# Fitting a nanobody to the helix and strand of a DUF4286 protein

A glutamine on a helix formed the hub of this site, where two loops of a nanobody converged. It belonged to the target, a DUF4286 domain-containing protein from Bacteroidales.

Target sequence: MHLINTSFHAAKPIADAIIGDVRTILMPLMTGSSLFTDIVMAEILVEVDPDCKSFTLQGKADDLNKAMEWFQHEGQEFFNGLHRRYGQNVVYFTTPMRII

Starting nanobody sequence: EVQLQASGGGLVQAGGSLRLSCAASGRTEDTFSMAWFRQAPGKEREFVTAISTIGGRTSYTDSVKGRFTISRDNAKNTVYLEMNSLKPEDTAVYYCATAAGFGGPSGVPRAFVQYWGQGTQVTVSS

All structures and outcomes here were predicted by computation, and none was checked in the laboratory. Numbering runs sequentially along each chain, without an antibody scheme, and mutations always refer to the binder.

That glutamine, Gln72, initially met the binder's CDR2 loop and Phe102 of CDR3. The backbone of Phe102 also hydrogen-bonded to that of target Thr94, in a strand running from Val90 to Pro96. Binder Val108, Pro109 and Phe112 gathered around the strand's Phe93. Each candidate was made from the current lead, at first the starting nanobody, and compared with it.

## Around Gln72 and Phe93

The first candidate carried S52V/F102R/G104F. Binder Ser52 had hydrogen-bonded to target Gln72, Phe102 had lain against Met68, Phe71, Gln72 and Thr94, and Gly104 had grazed Tyr92. It was expected to be a much weaker binder, and could not be placed reliably. A charge in partly hydrophobic surroundings may have been costly, though the other mutations could have contributed.

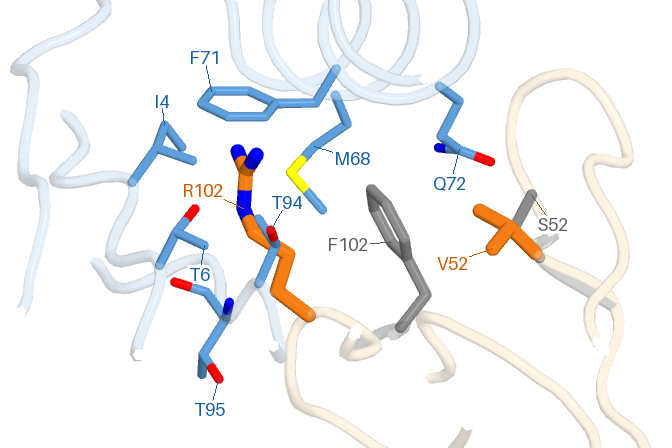
F102R and S52V overlaid on the earlier pose near target Met68, Phe71 and Gln72, with old side chains gray, new ones orange and target residues blue. Here and below, any dashes link polar atoms that lie close in one sampled model; the text follows the consensus of the predictions, so the two can differ.

In S52H/R57L/G104L, binder Ser52 and Gly104 changed along with Arg57, which had touched target Gln72 and Gln76 and bonded to the Gln72 backbone. The prediction was for much weaker binding. No dependable complex emerged, but leucine cannot supply arginine's hydrogen bond, and the loop may have needed glycine at 104.

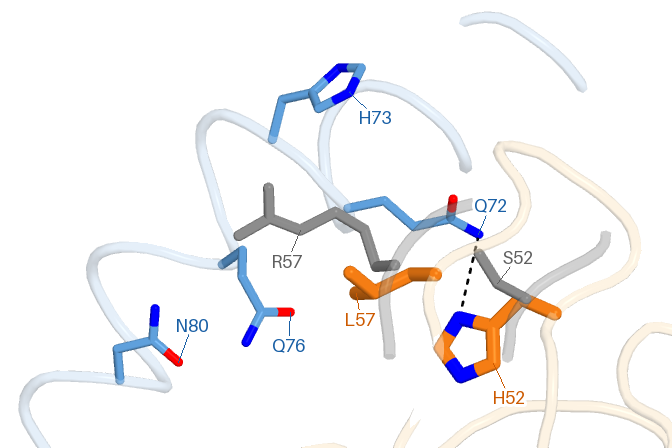
R57L and S52H beside target Gln72, His73, Gln76 and Asn80.

G55S/P105L/V108L enlarged binder Gly55, which had skimmed target His73, Pro105, which had rested on His83, and Val108, which had met Phe93. This too was expected to be a much weaker binder. Its position on the target was uncertain, so contacts could not identify the cause.

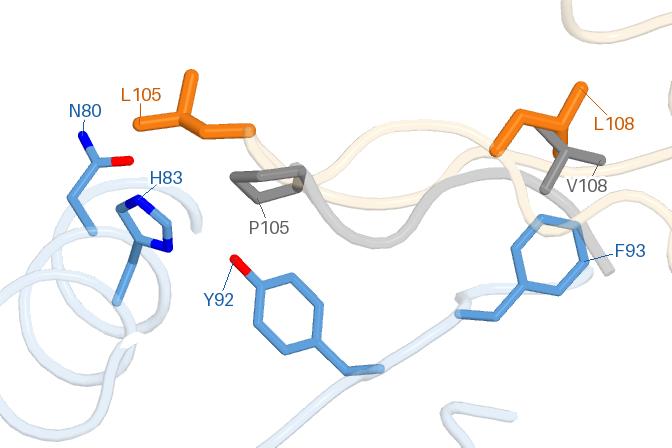
P105L and V108L near target His83 and Phe93.

D30Y/F112Q replaced binder Asp30, which had no lasting partner, and Phe112, which had touched target Phe93 and Thr95. Expected binding was about the same, and the current lead stayed. Gln112 still met Phe93 and Tyr30 brushed target Arg98, while the hydrogen bonds from binder Arg57 to Gln72 and from framework Asp62 to His83 disappeared. The ring at 112 seemed dispensable.

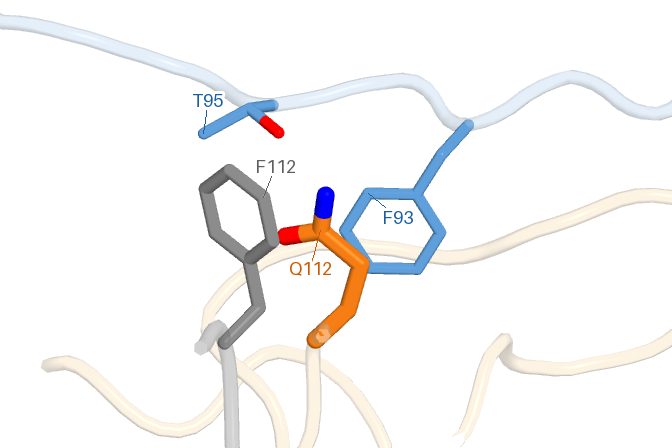
F112Q beside target Phe93 and Thr95.

G55S/R57Q/P105L altered the binder residues facing target His73, the Gln72 and Gln76 pair, and His83, respectively. The candidate was expected to be a stronger binder and became the current lead. Ser55 hydrogen-bonded to target Gln72, Gln57 bonded to Gln76 and Asn80, and Leu105 spanned Asn80 and His83. Binder Ser106 also gained a bond to the target's Tyr92 backbone. Neutral polar groups probably suited this row of amides, which can both donate and accept hydrogen bonds. The result also cast suspicion on V108L in the earlier G55S/P105L/V108L, although that candidate had lacked R57Q.

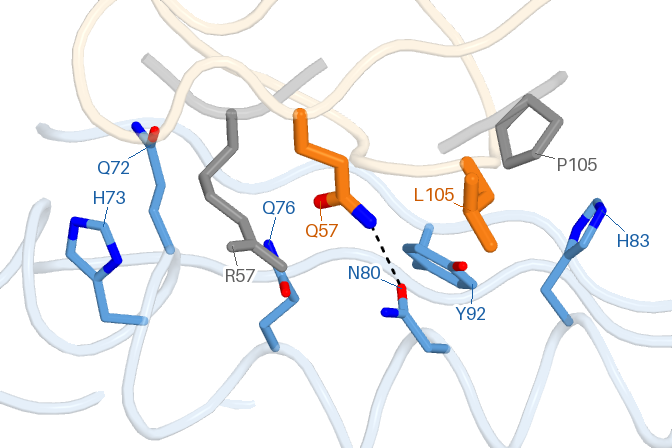
R57Q and P105L along target Gln76, Asn80 and His83.

## The strand and its neighboring helical surface

G101L/G103D/P109S changed two binder glycines lying lightly along the target strand, between Tyr92 and Pro96, and the proline against Phe93. A much weaker binder was expected, with no trustworthy placement. Glycine permits close approaches and unusual backbone angles, while proline restrains a loop, so CDR3 may have lost its shape.

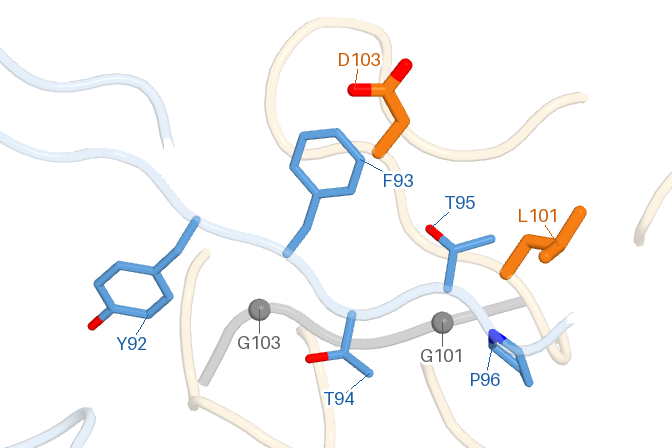
G101L and G103D along target residues Tyr92 to Pro96.

Before F32V/L105Y/P109R, binder Phe32 had bridged target Met68 and Pro96, Leu105 had covered Asn80 and His83, and Pro109 had met Phe93. Predicted binding fell sharply. Tyr105 reached Tyr92 and bonded to the Val90 backbone but left Asn80, while Val32 lost Met68 and Arg109 lost Phe93. Binder Phe102 also withdrew from Met68 and Phe71. The new strand contacts apparently could not repay the lost packing.

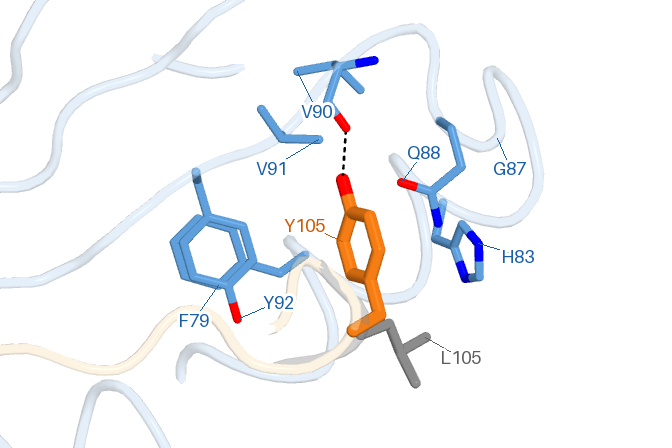
L105Y among target His83, Val90 and Tyr92.

F32I/Q57D/V108T replaced the same binder ring, the glutamine bonded to target Gln76 and Asn80, and the valine on Phe93. The candidate was expected to bind much more weakly. Ile32 kept only Pro96 and Asp57 lost the hydrogen bonds, though Thr108 stayed on Phe93. Shorter reach at 32 and 57 was a plausible cause.

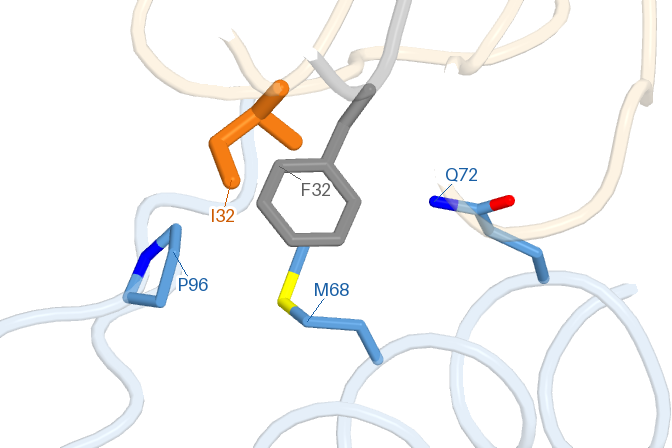
F32I near target Met68, Gln72 and Pro96.

I54H/S55N/F102Y changed three binder neighbors of target Gln72. Ile54 had also touched Met68 and Glu69, and Phe102 had reached Met68 and Phe71. The expectation was a much weaker binder. Asn55 still bonded to Gln72, but His54 made only glancing contacts and Tyr102 lost Met68 and Phe71. Added polarity probably suited this hydrophobic patch poorly.

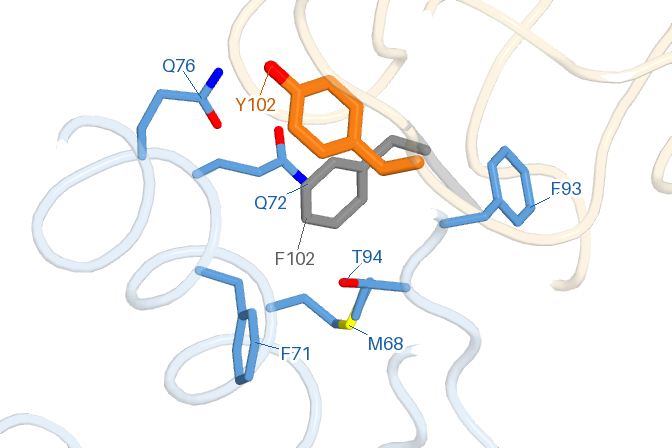
F102Y beside target Met68, Phe71, Gln72 and Thr94.

E29D/F112Q shortened binder Glu29, which had no persistent contact, and removed the ring resting on target Phe93. Expected to be a much stronger binder, this candidate became the current lead. Asp29 remained unengaged, Gln112 retained Phe93, and the backbone of binder Ile54 regained a hydrogen bond to Gln72. These modest differences did not explain so large a gain. F112Q had made no clear difference alongside D30Y in the starting design, so its companion mutation or the background probably mattered.

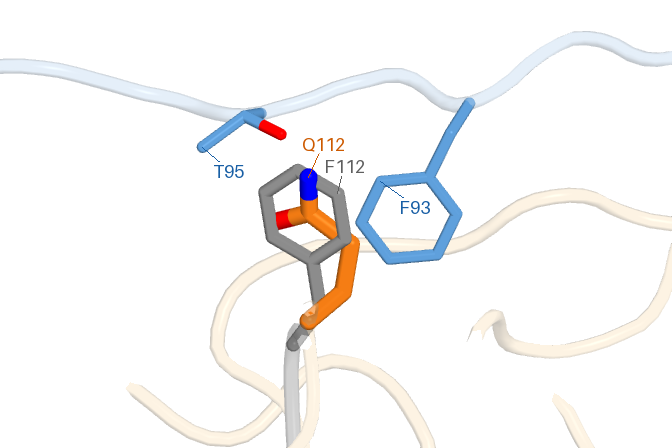
F112Q with target Phe93 and Thr95.

I54L/G101A/F102G altered binder Ile54, spread over target Met68, Glu69, Gln72 and His73, Gly101, lightly against the strand, and Phe102, between helix and strand. Binding was predicted to be much weaker, and no reliable arrangement was found. Removing the whole side chain at 102 may have left a cavity and loosened the loop.

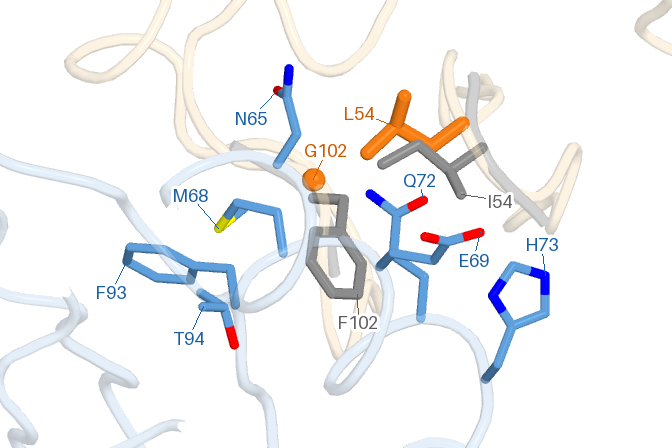
I54L and F102G near target Met68, Glu69, Gln72 and Thr94.

In A100V/G107K/P109I, binder Ala100 and Gly107 had only brushed target Pro96 and Phe93, respectively, while Pro109 had sat against Phe93. This was expected to be a much weaker binder. Without a credible complex to inspect, crowding and an altered CDR3 turn both remained possible explanations.

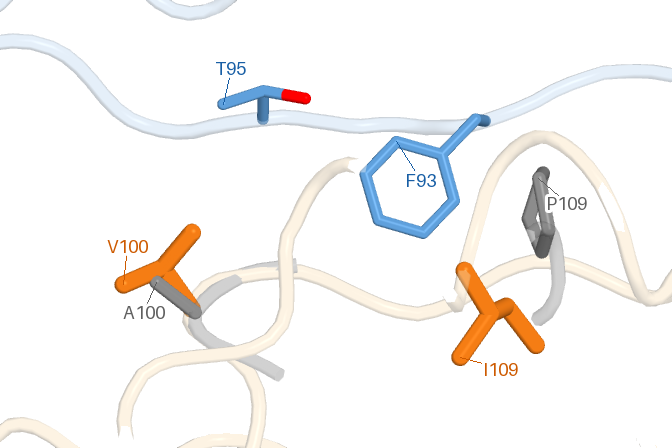
A100V and P109I beside target Phe93 and Thr95.

D30P/S106W replaced the binder's unengaged Asp30 and its Ser106, which had touched target Val91 and Tyr92 and bonded to the Tyr92 backbone. A weaker binder was expected. Pro30 gained target Leu64, and Trp106 spread across His83, Val90, Val91 and Tyr92, but the hydrogen bond vanished. A small, well-placed hydroxyl may have been worth more than the added surface.

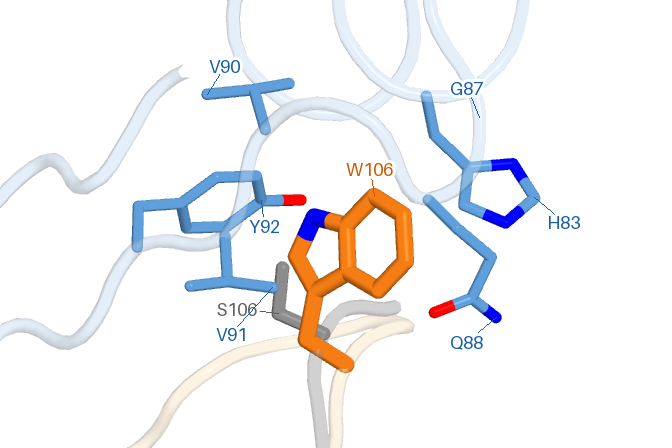
S106W against target His83, Val90, Val91 and Tyr92.

## Between Met68 and Thr94

A99S/F102K/G103A changed the binder ring beside target Met68 and Phe71, plus two small residues that had grazed Phe93. The candidate was expected to bind much more weakly and had no well-defined placement. As with arginine, a positive charge at 102 may have been unwelcome, though neither was tried alone.

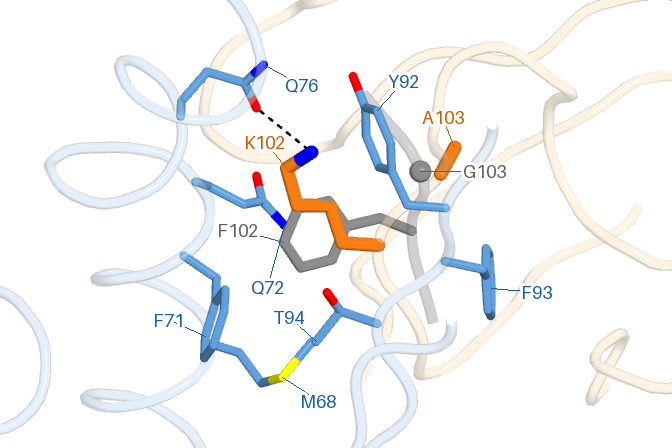
F102K and G103A near target Met68, Phe71, Tyr92 and Phe93.

F102I/L105I/P109A replaced that same ring, the binder leucine on target Asn80 and His83, and the proline on Phe93. Much weaker binding was predicted. Ile102 lost Phe71 but kept Met68, Gln72 and the Thr94 backbone bond, and Ile105 retained its partners. Both Ala109 and binder Val108 lost their hold on Phe93, and CDR2 lost backbone bonds to Gln72. The damage may therefore have arisen largely away from 102.

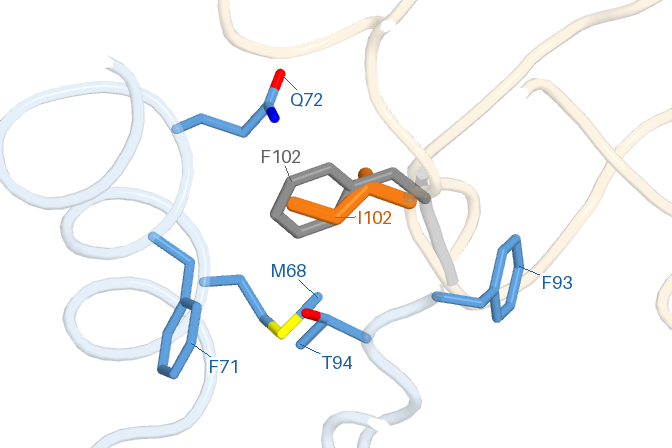
F102I between target Met68, Phe71, Gln72 and Thr94.

G101A/L105P added a methyl group where the binder had skimmed target Phe93 through Pro96, and restored proline where leucine had covered Asn80 and His83. The result was expected to be a much weaker binder. Ala101 pressed on Thr95, Pro105 kept only His83, and binder Ile54 lost its bond to Gln72. The methyl may have shifted the loops, while proline lacked leucine's reach.

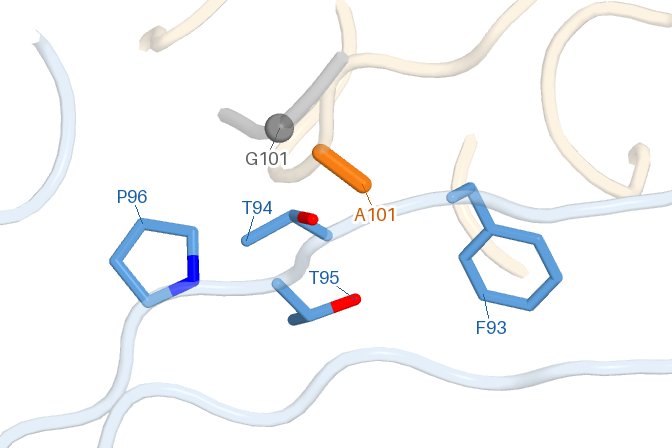
G101A along target Phe93, Thr94, Thr95 and Pro96.

S52L/F102V/A111Q changed binder Ser52, by then only brushing target Gln72, Phe102, still against Met68, Phe71, Gln72 and Thr94, and Ala111, which had no stable partner. The candidate was expected to be a stronger binder and became the current lead. Leu52 settled against Gln72, binder Ser55 gained bonds to Gln76 and the Gln72 backbone, and Gln111 stayed free. Val102 gave up Phe71 but preserved Met68, Gln72 and the Thr94 backbone bond. An aromatic ring was thus unnecessary here, perhaps because closer CDR2 contacts compensated, but no single mutation could take the credit.

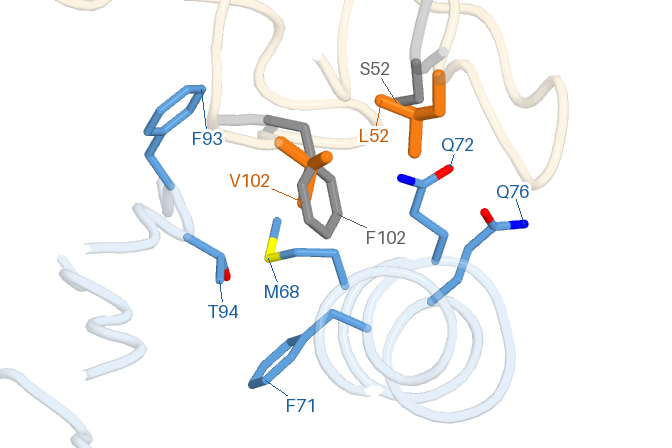
F102V and S52L around target Met68, Gln72 and Thr94.

## The strand and the helix amides

G101F/L105Y put rings in place of the binder glycine alongside the strand and the leucine on target Asn80 and His83. Expected binding dropped greatly. Phe101 met target Phe93, but binder Val108 and Gln112 lost it, and Tyr105 held only His83. The ring at 101 seemed to displace existing partners of Phe93.

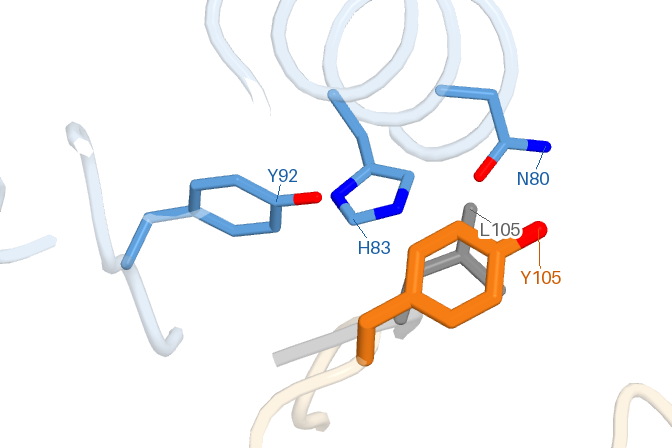
L105Y near target Asn80, His83 and Tyr92.

D30W/S55N replaced binder Asp30, which had grazed target Leu64, and Ser55, which had hydrogen-bonded to Gln72 and Gln76. A much weaker binder was expected, and its placement was unresolved. Asparagine may have fitted the polar network less well than serine, although it had bonded to Gln72 in an earlier candidate and the bulky tryptophan could also have been responsible.

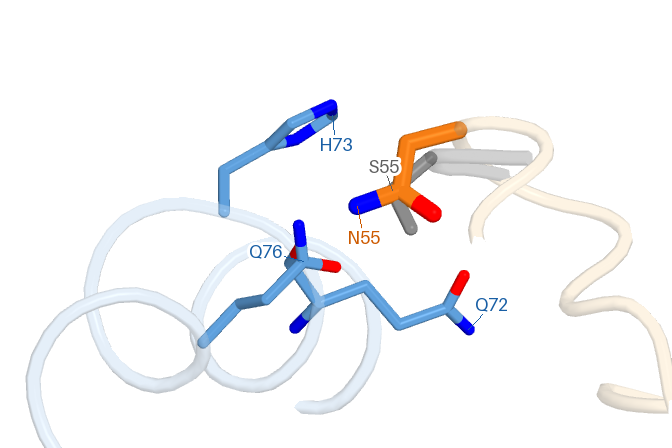
S55N overlaid on the earlier pose beside target Gln72, His73 and Gln76.

## The whole interface

The best design overall carried E29D/S52L/G55S/R57Q/F102V/P105L/A111Q/F112Q and was expected to be a much stronger binder than the starting nanobody. Its interface was modelled with confidence.

Final sequence: EVQLQASGGGLVQAGGSLRLSCAASGRTDDTFSMAWFRQAPGKEREFVTAILTISGQTSYTDSVKGRFTISRDNAKNTVYLEMNSLKPEDTAVYYCATAAGVGGLSGVPRQQVQYWGQGTQVTVSS

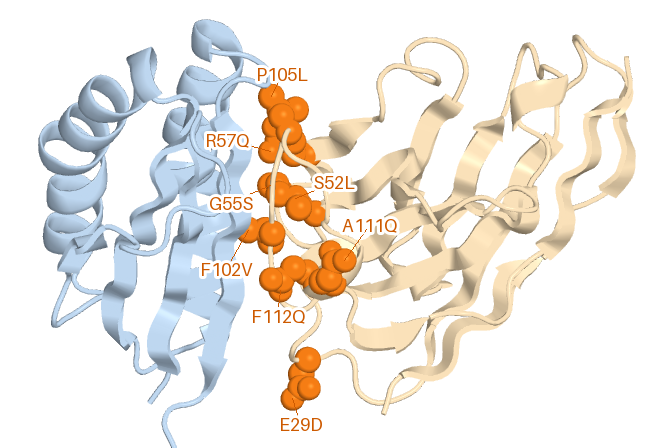
The final complex, with the target pale blue, the binder pale orange and side chains that differ from the start as orange spheres.

Along the helix, the predictions favored neutral hydrogen-bonding groups supported by aliphatic packing. Binder Leu52 and Ile54 lay against target Gln72, while Ser55 and Gln57 engaged the amides of Gln72, Gln76 and Asn80. Leucine at binder position 105 covered Asn80 and His83. Near target Met68, they favored phenylalanine at binder position 32 and a nonpolar side chain at 102, valine or phenylalanine, with its backbone bonded to Thr94.

Along the strand, they favored binder Ser106 for its bond to the Tyr92 backbone, and Val108 and Pro109 around target Phe93, with glutamine sufficient at 112. The changes to avoid were charge or glycine at binder position 102, tyrosine at 105, loss of Pro109, and side chains in place of the CDR3 glycines. Because every candidate combined mutations, these preferences remained inferences. Together they pointed to a binder that matched the helix amides, covered Met68 and Phe93, and kept its loop slim where it ran along the strand.